# Reshaping a minibinder against DNA polymerase III subunit gamma/tau

The starting design is a 78-residue, four-helix minibinder that sits across a mostly helical surface of DNA polymerase III subunit gamma/tau from Bacteroidia. All structures and outcomes here are model predictions, not experimental findings.

Target sequence, possibly a single domain: MQKVWDEYAAIVKSENTRLSIILSNYKPTLKGPNIISLQLSAPIQAEEIMNSKQDLMAYLREKLSNENLELTVVVNMEEKSTQKQAFTASEKLKIMMEKNPSLSLLTQKFNLDLE

Starting binder: SLSKKERDELFFKYFAELLKKFYKNAKGVSEKEKIEILAKLIEDMTLEELVYVLDFIDEDFGKKFAKLIDKKAAKENN

The predicted pose of the binder on its target:
């Protein structure tokens, strides 16, 4: 299953690059003989999967020779926090500026509070 | 002491928080101007990073941010 899933992600890359990345980031599991389960972190990612479900499932069913395959999508927004300590607004800004220095201009120009 | 992985995860979380606050709270800025500013902020980020940032954004702002990602991807495919 995973190999065919990754083949489909590669097929759609030029037409829907965001979908290709979603399929690559989230690994499907089998929850029964014919039930594919996919756990996502955000509703917008689930929406993209559901918009493409017909084409995705047609490809999987054909390549795996299983017309009974079904897809279950679960969204778990349960925070992904690995934080072990609280950060001040200044510390948060420092972390962000390490990768994108332009962000300091955004916070200053629009008086944004990172608390 | 945070690992690089932990610092990267915090970056994406706080970047998403900042973008949400900007989008919600920037007064006197049109919708079009907000989108243009967001597009400039993400210019140097990879599509993979931006899809990961999307994991921290609610559905309402997430639709607009996803459109920015899709526009960037279209330019890279041309």
């Amino acid at each position: 299953m995973q190999k065919v899933w990754d083949e489909y992600a590669a097929i759609v890359k030029s037409e829907n690059t965001r979908l290709s990345i979603i399929l690559s980031n989230y690994k499907p599991t089998l929850k029964g003989p014919n039930i594919i389960s996919l756990q996502l972190s955000a509703p917008i990612q689930a929406e993209e999967i559901m918009n493409s479900k017909q084409d995705l499932m047609a490809y999987l069913r054909e390549k795996l020779s299983n017309e009974n395959l079904e897809l279950t999508v679960v969204v778990n927004m349960e925070e992904k926090s690995t934080q072990k300590q609280a950060f001040t607004a200044s510390e948060k800004l420092k972390i962000m500026m390490e990768k994108n220095p332009s962000l300091s201009l955004l916070t200053q120009k629009f008086n944004l509070d990172l608390e | 002491s945070l690992s690089k992985k932990e610092r990267d995860e915090l970056f994406f979380k706080y970047f998403a928080e900042l973008l949400k606050k900007f989008y919600k709270n920037a007064k006197g800025v049109s919708e079009k101007e907000k989108i243009e500013i967001l597009a400039k902020l993400i210019e140097d980020m990879t599509l993979e990073e931006l899809v990961y940032v999307l994991d921290f954004i609610d559905e309402d702002f997430g639709k607009k941010f996803a459109k920015l990602i899709d526009k960037k991807a279209a330019k890279e495919n041309n």

Binder helix 1 lies along a hydrophobic patch that includes target Phe87, Met96 and Leu103. Helices 3 and 4 cover a more polar region around target Arg18, Tyr26 and Gln45.

Each variant is made from and compared with the template, the best design so far. Residues belong to the binder unless marked as the target's.

## R7K/A66G

What happens with lysine at position 7 in helix 1 and glycine at 66 in helix 4? Predicted binding is reduced, so the template stays. Lys7 preserves the salt bridge to target Glu98, but Gly66 loses most of alanine's contact with target Arg18. Glycine may also loosen the helix, though neither mutation is tested alone.

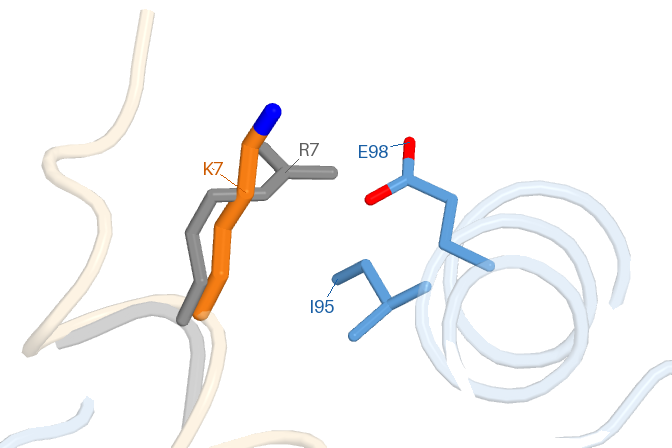
R7K beside target Ile95 and Glu98, with the old side chain gray, the new one orange and target residues blue. Each close-up shows one of several predicted models, with close polar atoms joined by dashes; the text counts only contacts that most of the models share.

## Y52N

Does asparagine suit this helix 3 position? The modelled interface improves, and Y52N joins the template. Tyr52 only grazes target Lys80, whereas Asn52 hydrogen-bonds to target Asn25, suggesting that a short amide fits this polar spot. Elsewhere, Phe22 gains contact with target Leu112, while Ala26 leaves target Phe110.

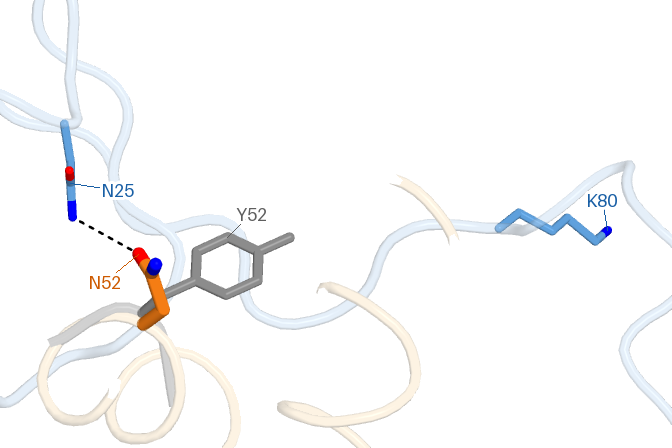
Y52N with target Asn25 and Lys80.

## E17D/D70E

What if one acid shortens in helix 1 and another lengthens in helix 4? The modelled interface deteriorates sharply, and the variant is dropped. In the template, Glu17 only brushes target Lys92, while Asp70 forms a salt bridge with target Arg18. The variant cannot be placed reliably. Both charges survive, so side-chain length may matter.

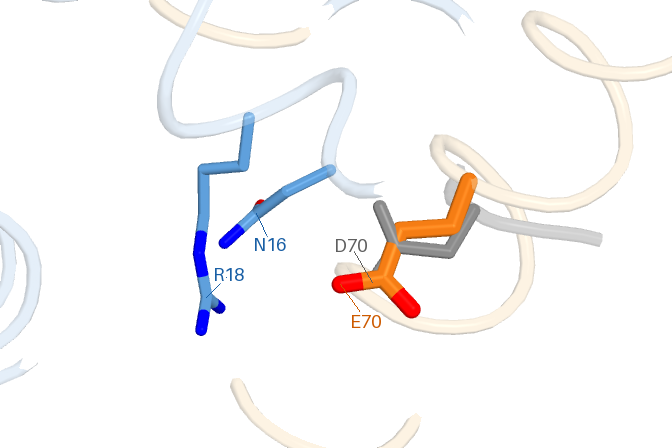
D70E near target Asn16 and Arg18.

## L10Q/L47I

How does replacing leucines in helices 1 and 3 fare? Predicted binding is essentially unchanged, and the template stands. Gln10 keeps target Phe87 but loses target Ile95, while Ile47 keeps target Thr17 and adds target Ile21. Ala66 and Ile69 also stop packing against target Arg18. Gains and losses may cancel.

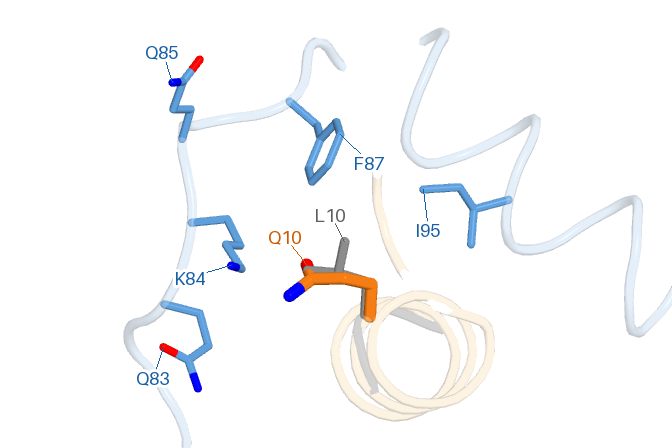
L10Q among target Gln83, Lys84, Gln85, Phe87 and Ile95.

## M45L

What does leucine do in the loop before helix 3? The modelled interface holds about level, and the mutation is not kept. Met45 hardly reaches target Asn100 and Leu45 has no consistent partner, so little seems to be at stake.

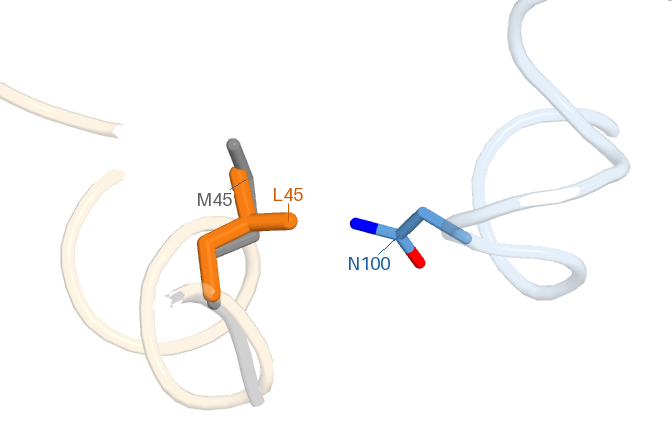
M45L beside target Asn100.

## L18F/D70M

How do phenylalanine in helix 1 and methionine in helix 4 work together? Predicted binding is greatly reduced, and neither is retained. Leu18 nestles among target Met96, Leu103, Leu106, Thr107, Leu112 and Leu114, where a ring might be crowded. Methionine cannot reproduce the salt bridge from Asp70 to target Arg18. With no dependable model of this complex, either explanation is possible.

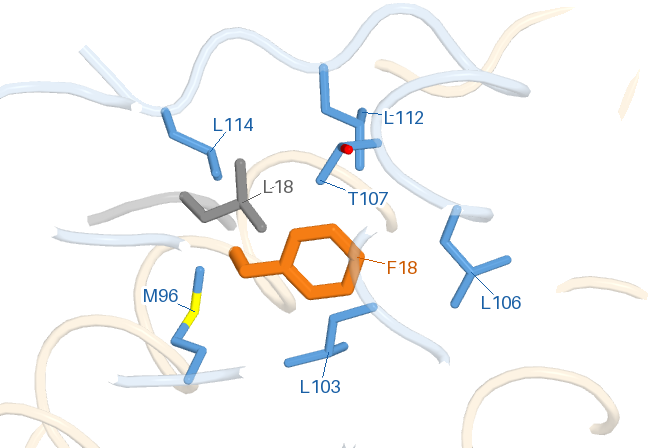
L18F among target Met96, Leu103, Leu106, Thr107, Leu112 and Leu114.

## E48D/L54S

What follows from shortening two side chains in helix 3? The modelled interface deteriorates badly, leaving the template in place. Asp48 still meets target Ile21, but serine gives up the packing of Leu54 against target Ile44 and Gln45. The backbone hydrogen bond from Val51 to target Gln45 also disappears. This points toward L54S without isolating it.

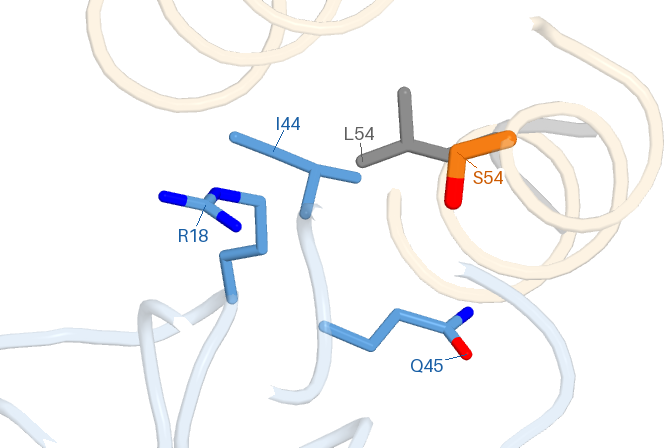
L54S with target Arg18, Ile44 and Gln45.

## D58E

Does a longer acid matter in the loop after helix 3? Predicted binding stays about the same, and Asp58 remains. Both side chains merely skim target Met77, consistent with a peripheral position.

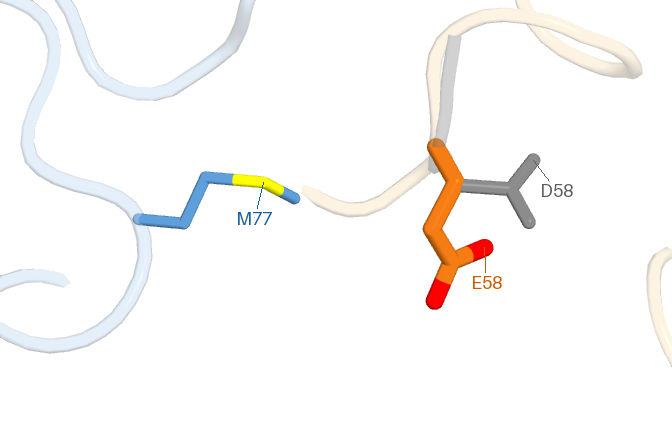
D58E near target Met77.

## D55L/I57F

What about leucine in helix 3 and phenylalanine in the following loop? Predicted binding is much reduced, and the pair is discarded. Asp55 hydrogen-bonds to target Tyr26 and Gln45, whereas Leu55 simply rests against the latter. Val51 and Asn52 lose their hydrogen bonds to the target too, suggesting that a polar network has come apart. Phe57 may contribute, although it loses only faint contacts with target Ala42 and Met77.

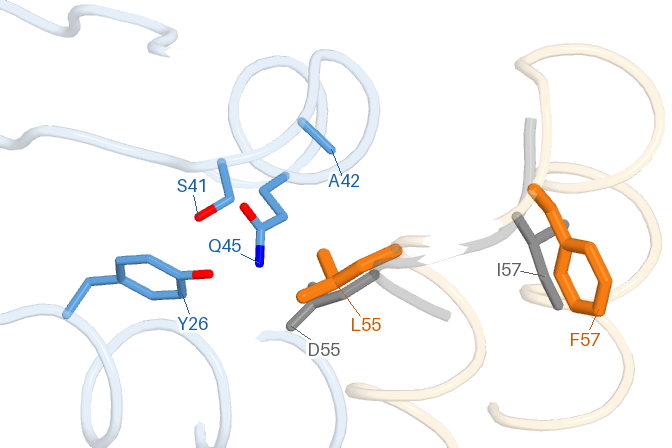
D55L/I57F with target Tyr26, Ser41, Ala42 and Gln45.

## F11Q

How does an amide compare with a ring in helix 1? Predicted binding is roughly unchanged, so the template keeps Phe11. The ring lies against target Met96, Lys99 and Asn100. Gln11 instead packs against target Ile95 and Lys99, and hydrogen-bonds to target Glu98 and the target Ile95 backbone. These bonds may offset lost packing and a broken salt bridge between Asp8 and target Lys99.

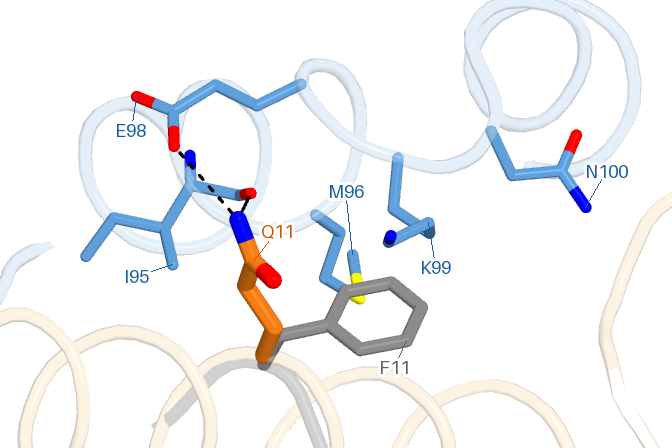
F11Q with target Ile95, Met96, Glu98, Lys99 and Asn100.

## D70Q

What does a neutral amide do at position 70 in helix 4? The modelled interface deteriorates severely, and Asp70 stays. This mutation alone leaves the binder without a reliable placement. The salt bridge to target Arg18 is probably an anchor, and the earlier glutamate variant suggests that its geometry matters as well as its charge.

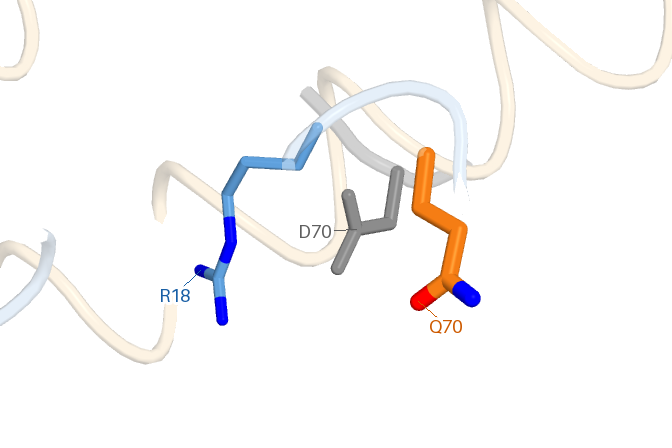
D70Q beside target Arg18.

## Y14F/I57M

What comes of removing a hydroxyl in helix 1 and putting methionine in the loop after helix 3? Predicted binding is improved, and both mutations enter the template. Phe14 keeps tyrosine's contacts with target Phe87, Lys92, Ile95 and Met96, a largely nonpolar setting that may favor the plain ring. Met57 adds only a glancing contact with target Pro43. Elsewhere, Ala26 meets target Phe110 and Lys63 meets target Ile44. Neither mutation can be credited alone.

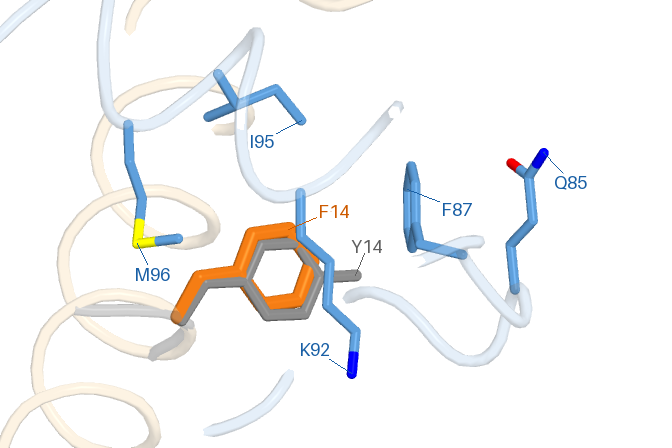
Y14F among target Gln85, Phe87, Lys92, Ile95 and Met96.

## E49D/D70E

Can acids in helices 3 and 4 trade lengths? Predicted binding is sharply reduced, and the template is kept. No trustworthy arrangement emerges for the variant. Glu49 scarcely contacts target Lys99, so a disturbed bridge from position 70 to target Arg18 is the likelier cause, in line with E17D/D70E.

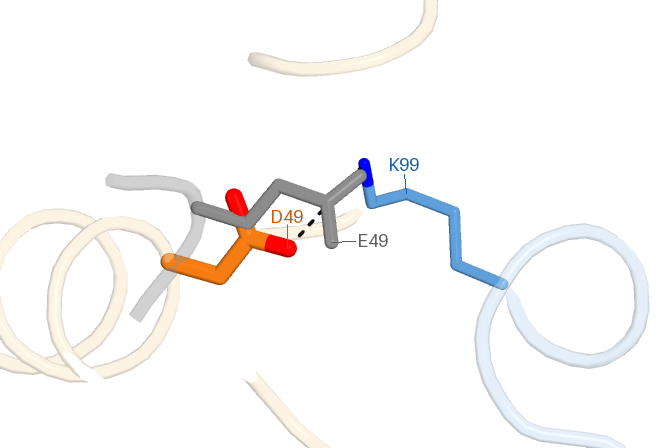
E49D near target Lys99.

## I69Q/D70Y

How does helix 4 take glutamine and tyrosine side by side? The modelled interface deteriorates greatly, and both are set aside. In the template, Ile69 packs against target Arg18 while Asp70 pairs with its charge. The variant's position is uncertain, but it plausibly gives up both ways of holding that arginine.

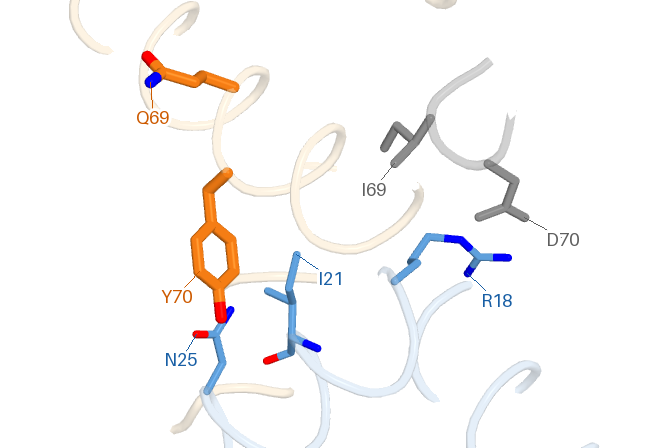
I69Q/D70Y laid onto the template's pose, with target Arg18, Ile21 and Asn25.

## L10F/G62M

What does added bulk in helices 1 and 4 bring? Predicted binding is strongly reduced, so the template is unaltered. Leu10 fits against target Gln83, Phe87 and Ile95, and Gly62 lies just within reach of target Ile44. Either larger residue might clash, but the variant has no dependable placement to show this.

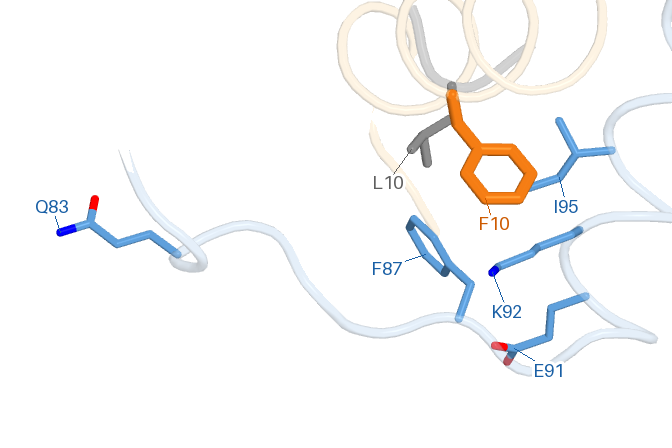
L10F among target Gln83, Phe87, Glu91, Lys92 and Ile95.

## F11Y/E59Y

What do tyrosines in helices 1 and 4 bring? The modelled interface improves, making this variant the template. Tyr11 retains the contacts with target Met96, Lys99 and Asn100. Glu59 touches target Pro43 but sits near the like charge of target Glu47. Tyr59 packs against both, adds target Ile44 and hydrogen-bonds to target Glu47. Exchanging repulsion for a bond could explain the gain, though the mutations are not separated.

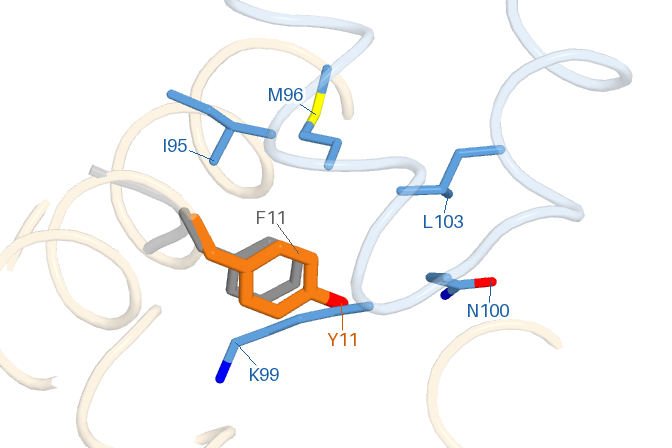
F11Y with target Ile95, Met96, Lys99, Asn100 and Leu103.

## F15K/A73I

How do lysine in helix 1 and isoleucine in helix 4 fare? Predicted binding is reduced, and neither is adopted. Lys15 keeps phenylalanine's contact with target Leu103 and adds target Met96. Ile73 packs against target Thr17 and Arg18, where alanine made little contact. A charge in hydrophobic surroundings may outweigh this extra packing, and Leu18 also loses target Leu112.

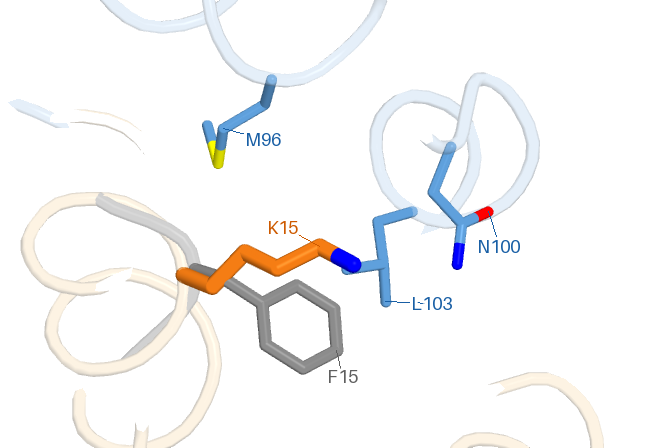
F15K beside target Met96, Asn100 and Leu103.

## F11Y/Y14F/Y52N/I57M/E59Y

The best design overall carries these five mutations. Its predicted binding is greatly improved over the start, and its interface is modelled with confidence.

Final binder: SLSKKERDELYFKFFAELLKKFYKNAKGVSEKEKIEILAKLIEDMTLEELVNVLDFMDYDFGKKFAKLIDKKAAKENN

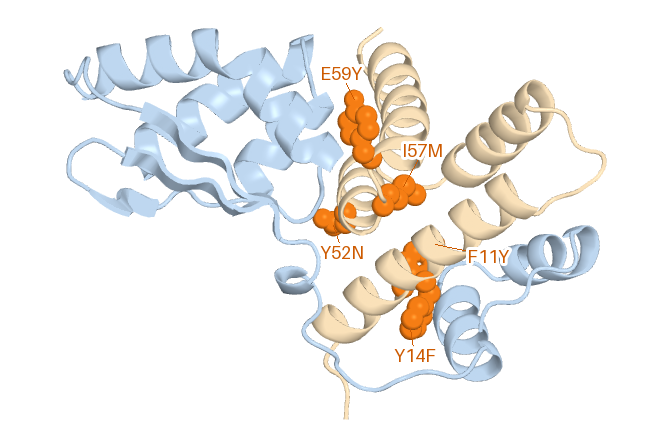
The final complex, with the target pale blue, the binder pale orange and the side chains that differ from the start as orange spheres.

## What this target wants

On the hydrophobic patch, the predictions favor nonpolar side chains: Leu10 and Phe14 against target Phe87 and Ile95, Phe15 and Leu18 against target Leu103, and Phe22 against target Phe110. Position 11 accepts an aromatic ring or glutamine.

On the polar region, they favor aspartate at 70, paired with target Arg18. Asn52, Asp55 and Tyr59 supply hydrogen bonds, while Leu54 provides hydrophobic packing against target Ile44 and Gln45. Loop positions 45 and 58 tolerate conservative changes.

The predictions argue most clearly against replacing Asp70. Paired mutations also suggest avoiding a small polar residue at 54, a nonpolar one at 55, a charge at 15, glycine at 66 and extra bulk at 10, 18 or 62.